# A minibinder on the strands of a bacterial FG-GAP repeat protein

The surface this binder covers is a stretch of beta strands and adjoining loops toward the C-terminal end of a bacterial FG-GAP repeat protein. It offers exposed backbone, aromatic and aliphatic side chains, and a scattering of charges.

Target sequence: MANRDKGQNFIYLNNGNLEFAKKVPFGSGNDETRSIAIADMNKDGIKDIVTANIREANVIYFGDEKLTFIEKKIFDNSASSSYSLAVGDLNGDGTFDIAVGNSGEANKVFLNQQEGKSWKEIQLGKYELYTYDIIISDINGDNRLDIIESNSDDMNYYYFNMEKTKK

Starting binder, 70 residues: QDVWLLAIVQLPNNKRNFTVEADFLVYDDDGNLIREATNSFTIKGAKSEEERMKKVIKKLEELAKKLLEQ

The predicted pose of the binder on its target:
Amino acid sequence: MANRDKGQNFIYLNNGNLEFAKKVPFGSGNDETRSIAIADMNKDGIKDIVTANIREANVIYFGDEKLTFIEKKIFDNSASSSYSLAVGDLNGDGTFDIAVGNSGEANKVFLNQQEGKSWKEIQLGKYELYTYDIIISDINGDNRLDIIESNSDDMNYYYFNMEKTKK
Amino acid sequence: QDVWLLAIVQLPNNKRNFTVEADFLVYDDDGNLIREATNSFTIKGAKSEEERMKKVIKKLEELAKKLLEQ
Repeated sequence: MANRDKGQNFIYLNNGNLEFAKKVPFGSGNDETRSIAIADMNKDGIKDIVTANIREANVIYFGDEKLTFIEKKIFDNSASSSYSLAVGDLNGDGTFDIAVGNSGEANKVFLNQQEGKSWKEIQLGKYELYTYDIIISDINGDNRLDIIESNSDDMNYYYFNMEKTKK
Repeated sequence: QDVWLLAIVQLPNNKRNFTVEADFLVYDDDGNLIREATNSFTIKGAKSEEERMKKVIKKLEELAKKLLEQ
């Protein structure tokens, strides 16, 4: 679980005792973070923190054995107003990808390459809508992850992950 | 060649009959767009949101299959 206090982000660690939750800082201490996701982005077996920020770069903070979150990767340096994000294996390659919902700019997917070391940006269409939520889910039960984009004063966009070649 | 194919649509709320304009984007393993197509089709007689979604997805699957067979 992550929380903000005056621009400083924190994550709360459950130590197995409800009375002894630990509070760990991450980030610059002055971030305008609107959304986070927790997942193992580099396949090292430790959960990482993915952030979406307003008019700032979007950043992954990698967990280590001591949960310091010092190591980071900027995966999106566009400085868009990113209100939402979601994480999932969108292209079926066994690594987690990132979808980002932007306000006033096109939404994007960042495909995970080399187990979190590089990221391929893909624009999710050409419309510059005011996206307030983006979700990765298997909408139609076909075991492929899809994207739902929720926009202010416009209809939702659905991005269905279609079956690849059958051979 | 493995590809990632997305079918992109907007769907109206609470309409039984509507036209769908779908964009199909095909990406290669490196995330490059290698094929793009657009199609338009009409859904009629959808009586629930679940039925609407099923009809749309079925049509999208048919069109995606044709695109990949080219």

The binder's first strand pairs with the target's backbone at Tyr158, Phe160 and Met162. Its helix lies over the side chains of that segment, and its second strand reaches the target's Ile122. All structures and binding changes here are computational predictions, not observations. Each mutant is compared with the parent sequence, meaning the best design up to that point.

## N32D

The binder's Asn32, in a loop, hydrogen-bonds to the target's Lys120. With N32D included, the binder is predicted to track the parent sequence closely, so the mutation is not kept. Asp32 forms a salt bridge with the same lysine, but water may screen the pair enough that it adds little.

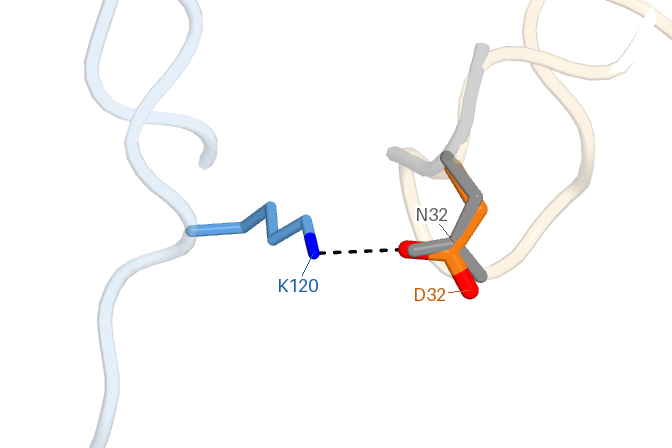
N32D beside the target's Lys120, with the old side chain in gray, the new one in orange and target residues in blue. The close-ups each come from a single predicted structure, whose polar contacts are dashed; the text goes by what most predictions agree on, which may be fewer bonds.

## W4N + M53I

The binder's Trp4, on the first strand, rests against the target's Leu90, Asn91, Val109, Leu111 and Ile122 and hydrogen-bonds to the Leu90 backbone. Its helical Met53 touches the target's Tyr158 and Phe160. Once both mutations are made, the predicted grip is far looser, and the pair is dropped. No reliable bound arrangement emerges. Losing the indole is a plausible cause, but this mutant cannot separate the two changes.

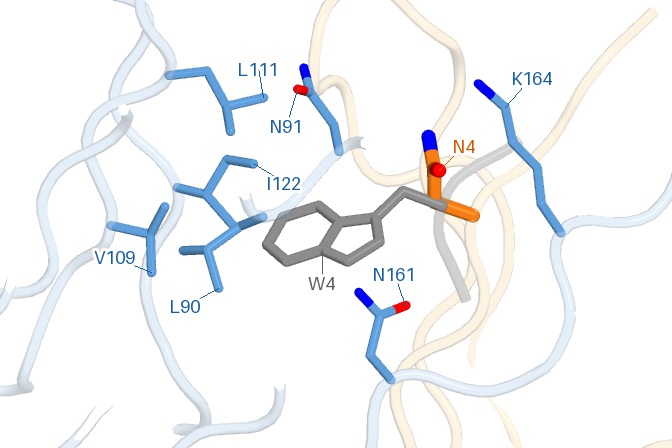
W4N among the target's Leu90, Asn91, Val109, Leu111 and Ile122.

## E61K

On the binder's helix, Glu61 touches the target's Met162 and sits near the like charge of Asp142. Introduced into the parent sequence, E61K produces a loss in predicted binding and is discarded. Lys61 keeps the Met162 contact but gains no salt bridge, while the binder's Ile8 loses the target's Tyr157. These contacts do not really explain why relieving an apparent repulsion costs anything.

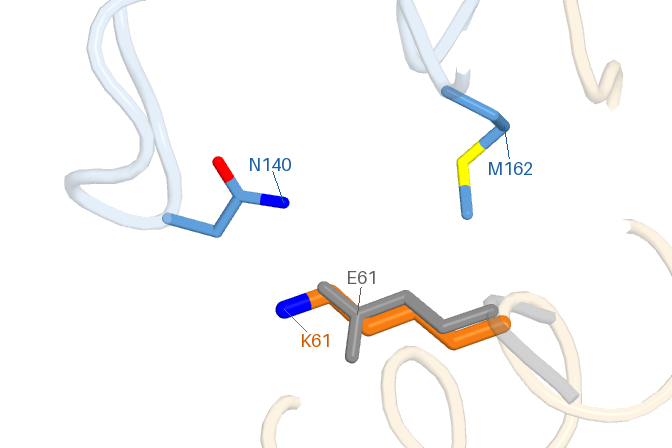
E61K with the target's Asn140 and Met162.

## A7I + Q10F

The binder's Ala7 pairs with the target's Phe160 backbone and touches Met162. Just past the strand, the binder's Gln10 lies against the target's Met155 and Tyr157, hydrogen-bonding to Asp154, Tyr157 and the Met155 backbone. Carrying both mutations, the binder is expected to fall far short of the parent sequence, which stands. The complex cannot be modelled with confidence. Isoleucine may crowd the strand pairing, and phenylalanine cannot make glutamine's hydrogen bonds; either could be responsible.

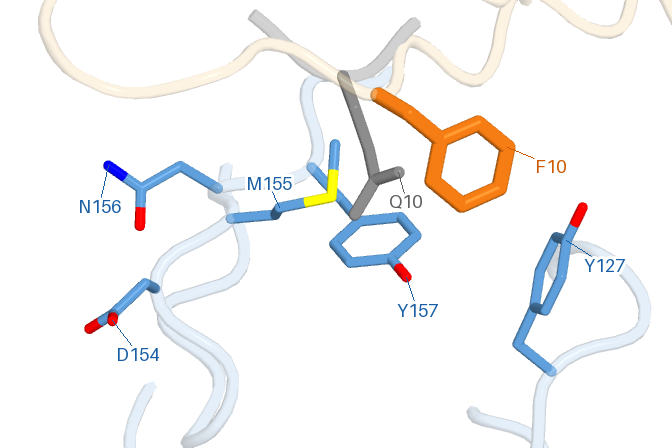
Q10F near the target's Asp154, Met155, Asn156 and Tyr157.

## L60R + E69Q

Both sites are on the binder's helix: Leu60 leans on the target's Phe160, while Glu69 has no persistent partner on the target. After these mutations the computed grip is far weaker, and neither is retained. The binder finds no dependable placement. I suspect the charge brought into a hydrophobic contact at position 60, though neither change is tested alone.

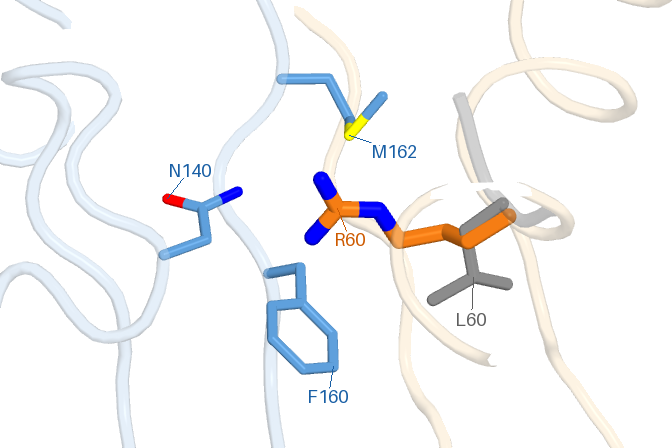
L60R with the target's Asn140, Phe160 and Met162.

## V9M

The binder's Val9 pairs with the target's Tyr158 backbone and touches Phe160. V9M produces no net change in predicted binding, so valine stays. Met9 preserves both interactions, which probably accounts for the tolerance. Nearby, the binder's Met53 trades the target's Tyr158 for Ile139, and its Gln10 loses the hydrogen bond to Tyr157.

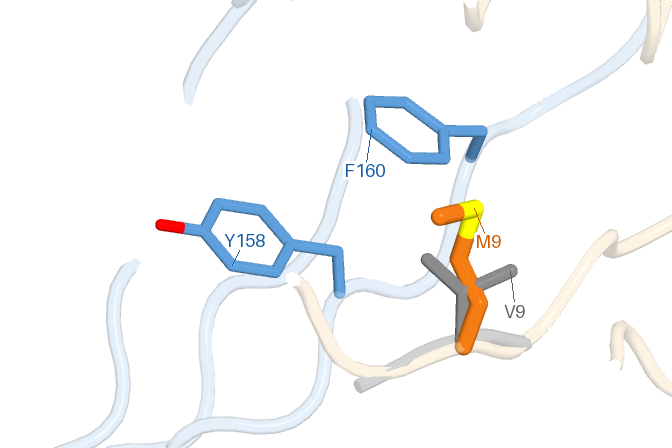
V9M beside the target's Tyr158 and Phe160.

## W4N

Here the only residue changed is the binder's Trp4, which spans the target's patch around Leu90, Leu111 and Ile122. With W4N alone, the binder is predicted to underperform the parent sequence by a wide margin, and tryptophan is retained. Again no credible complex forms. This mutation is therefore enough to account for the earlier result with M53I, presumably because a small amide cannot cover so much nonpolar surface.

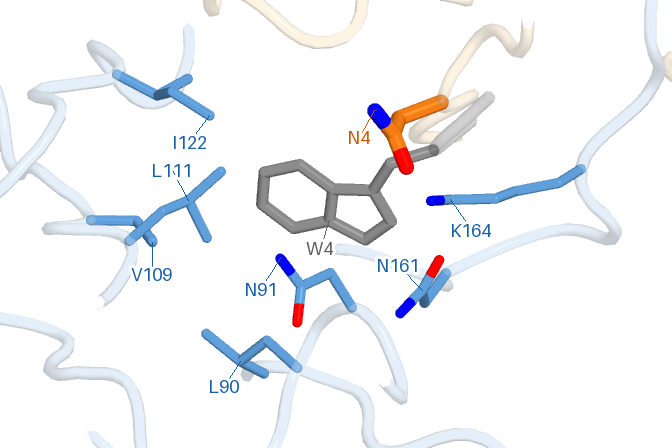
W4N facing the target's Leu90, Asn91, Val109, Leu111 and Ile122.

## W4Q

Glutamine, a methylene longer than asparagine, now replaces the binder's Trp4 at the same patch. Once W4Q is made, the binder is expected to hold the target far more loosely, and the mutation is dropped. Its position on the target is left uncertain. Extra reach and a hydrogen-bond donor apparently cannot replace a broad ring.

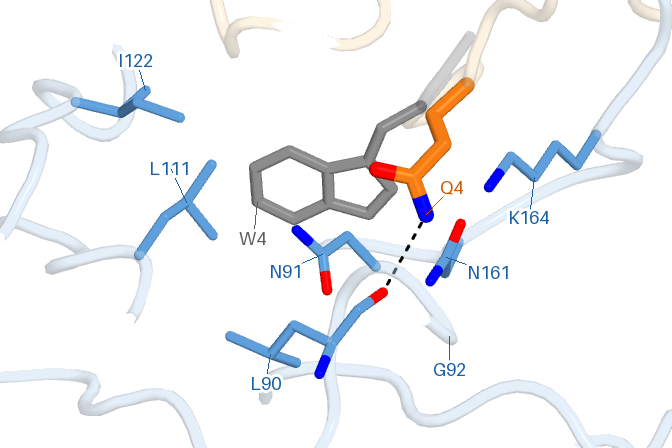
W4Q with the target's Leu90, Asn91, Leu111 and Ile122.

## L5T + I8A

On the binder's first strand, Leu5 touches the target's Met162 and pairs with its backbone, while Ile8 lies against Tyr157 and Tyr159. Together the mutations produce a gain in predicted binding, and this mutant becomes the parent sequence.

Thr5 and Ala8 keep those contacts. The binder's Gln10 loses its hydrogen bond to the target's Tyr157, but its Glu61 gains a salt bridge with Arg144 and a hydrogen bond to the Glu163 backbone, despite nearing that residue's negative charge. The smaller side chains may let the binder settle differently, though neither can be credited separately. The proximity of Arg144 also suggests why lysine fared poorly at position 61.

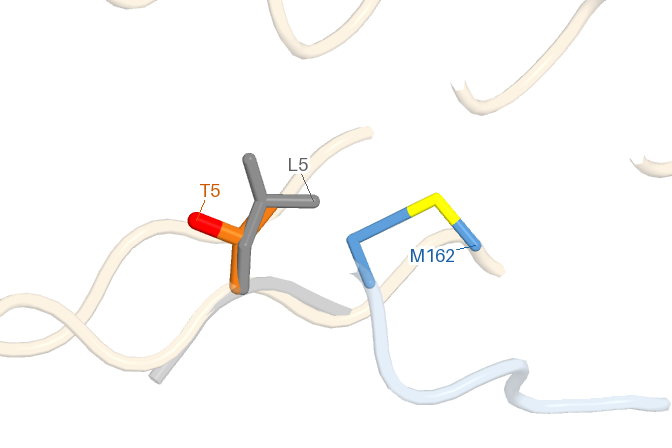
L5T beside the target's Met162.

## L25Y

The binder's Leu25, on the second strand, makes no lasting contact with the target. With L25Y included, the binder is predicted to outbind the parent sequence, and the mutation is carried forward. Tyr25 lies against the target's Gly125, and the binder's Asp23 gains a salt bridge with Lys126. Glycine leaves its backbone accessible to a flat ring, so the gain plausibly comes from extending the interface onto this loop.

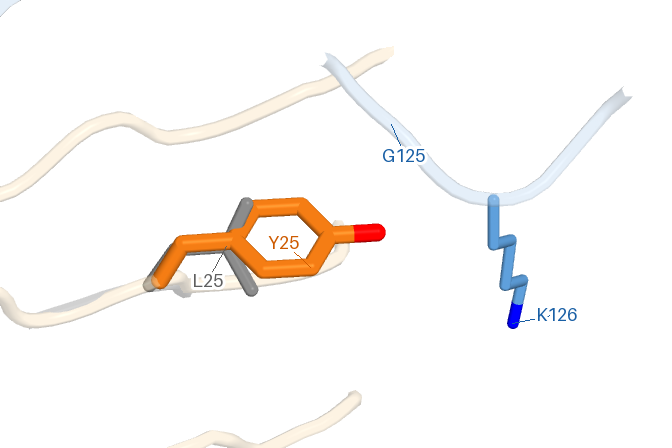
L25Y with the target's Gly125 and Lys126.

## I57V

The binder's Ile57 reaches from the helix to the target's Asn140 and Phe160. Once it is shortened to valine, the modelled grip is about as tight as before, and the parent sequence stands. Val57 touches both residues, so the missing carbon seems dispensable.

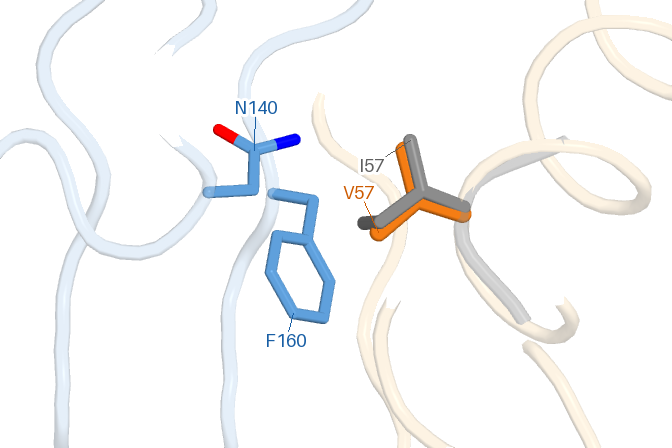
I57V beside the target's Asn140 and Phe160.

## N32W

The binder's Asn32 still hydrogen-bonds to the target's Lys120. Introduced into the parent sequence, N32W leaves predicted binding essentially unchanged and is not adopted. Trp32 lies against the lysine instead. Amide, acid and aromatic all serve about equally, suggesting that this contact contributes little.

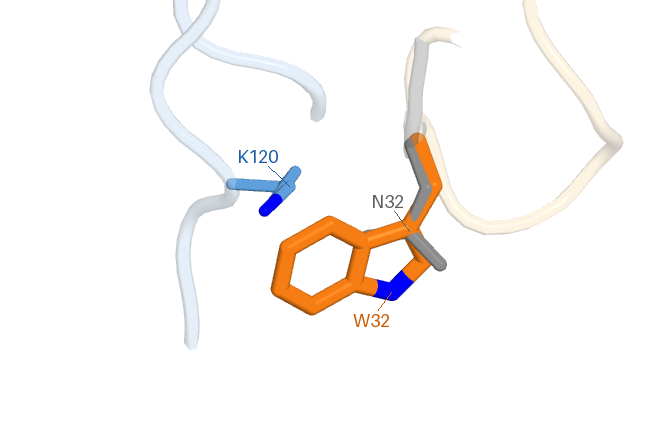
N32W beside the target's Lys120.

## I57T

This mutation puts a hydroxyl where the binder's Ile57 meets the target's Asn140 and Phe160. With I57T, the binder is expected to stay level with the parent sequence, so isoleucine remains. Thr57 gives up Phe160 but hydrogen-bonds to Asn140, which the binder's Met53 now also touches. The polar gain may offset the lost packing.

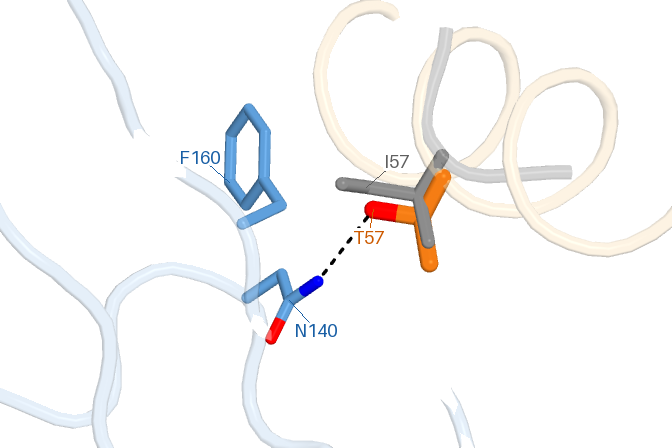
I57T with the target's Asn140 and Phe160.

## L6V + L11Q

The binder's Leu6, on the first strand, touches the target's Asn161, and its Leu11, in the following loop, touches Tyr158. Once both are mutated, the predicted hold is far looser, and the pair is rejected.

Val6 shifts to the target's Tyr159. Gln11 pairs with the Asn156 backbone and touches Asn156, Tyr157 and Tyr158, and other contacts appear with the target's Tyr158 and Gln123. However, the binder's Gln10 loses its hydrogen bonds to Asp154 and the Met155 backbone, and its Trp4 loses Asn91. Those losses may outweigh the additions, but I cannot assign them to either mutation.

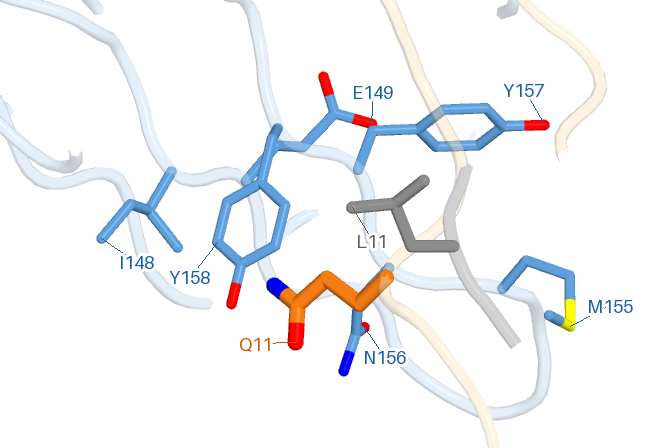
L11Q near the target's Met155, Asn156, Tyr157 and Tyr158.

## G31Y

The binder's loop residue Gly31 only grazes the target's Leu111, Lys120 and Ile122. G31Y produces no appreciable change in computed binding and is left out. Tyr31 hydrogen-bonds to the target's Asn91 and rests against Asn91, Leu111 and Lys120, but the backbone of the binder's Asp30 loses its bond to Gln113. Adjusting the loop may cost what the ring gains.

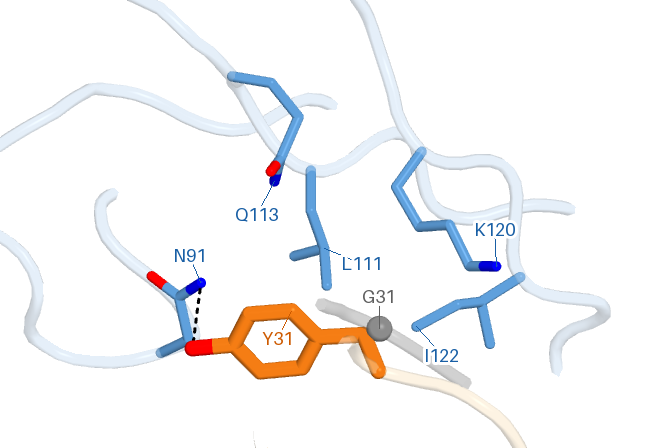
G31Y among the target's Asn91, Leu111, Gln113, Lys120 and Ile122.

## D2E + L11I

Near the binder's N terminus, Asp2 brushes the target's Thr165, Lys166 and Lys167, while its Leu11 touches Tyr158. With both mutations included, predicted binding keeps pace with the parent sequence, which is retained. Glu2 forms a salt bridge with the target's Lys164, Ile11 touches both Tyr158 and Phe160, and the binder's Met53 regains Tyr158. The added contacts do not explain the lack of gain.

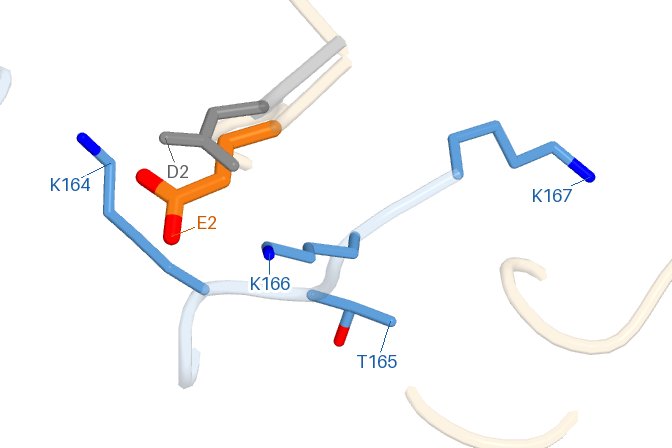
D2E with the target's Lys164, Thr165, Lys166 and Lys167.

## Q1Y + W4V

The binder's Gln1 pairs with the target's Lys167 backbone. Its Trp4 covers the target's Leu90, Asn91, Leu111 and Ile122, hydrogen-bonding to the Leu90 backbone and, in this parent sequence, Asn161. Once both mutations are made, the expected grip is far weaker, and neither is kept.

Tyr1 retains the backbone bond and lies against Lys167, but Val4 reaches only Asn91, and the binder's Asp30 loses its bond to the target's Gln113. Valine is not tested alone, yet the other tryptophan mutants make it the likely cause: being hydrophobic seems insufficient without size.

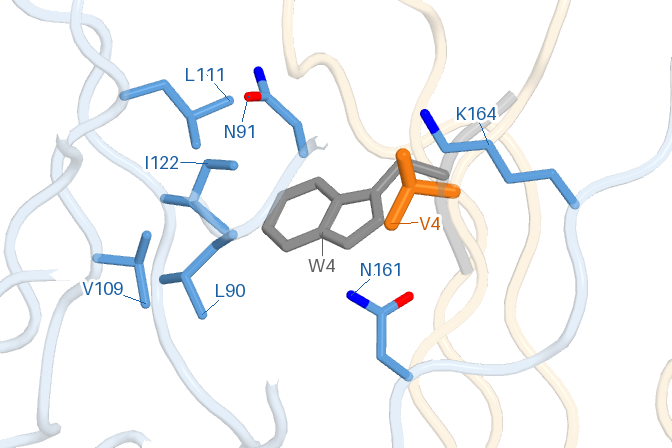
W4V facing the target's Leu90, Asn91, Val109, Leu111 and Ile122.

## The resulting design

The best design carries L5T + I8A + L25Y. It is predicted to bind far better than the starting sequence, with a confidently modelled interface.

Final binder: QDVWTLAAVQLPNNKRNFTVEADFYVYDDDGNLIREATNSFTIKGAKSEEERMKKVIKKLEELAKKLLEQ

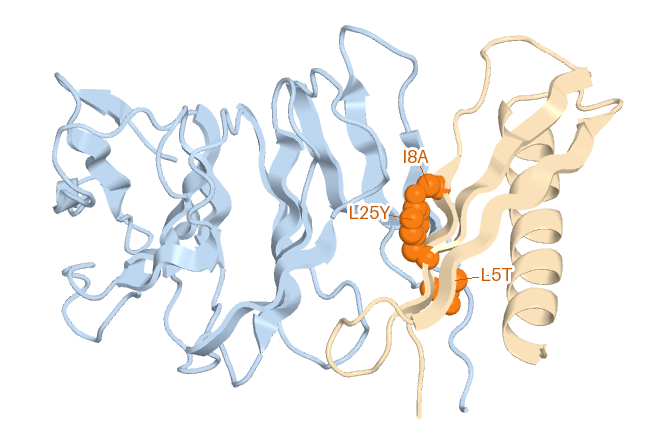
The final complex, with the target in pale blue, the binder in pale orange and the side chains that differ from the start as orange spheres.

## What this target wants

The predictions favor a binder strand that pairs through positions 5, 7 and 9 with the target's Met162, Phe160 and Tyr158. The clearest side-chain preference is tryptophan at binder position 4, covering the target's Leu90, Leu111 and Ile122 while hydrogen-bonding; every mutant with a smaller residue there loses heavily. Threonine at 5 and alanine at 8 are favored as a pair, as is tyrosine at 25 against the target's Gly125.

On the binder's helix, the predictions prefer glutamate to lysine at 61, within reach of the target's Arg144. They also suggest keeping Leu60 against the target's Phe160, Ala7 small, Gln10 polar and Leu6 and Leu11 hydrophobic, although that evidence comes from double mutants.

Binder positions 9, 31, 32 and 57 tolerate the substitutions tried, with no predicted benefit. Avoid giving up the tryptophan or the hydrogen bonds from Gln10 to the target's Asp154 and Met155, and do not assume that an extra peripheral salt bridge or ring contact will improve predicted binding.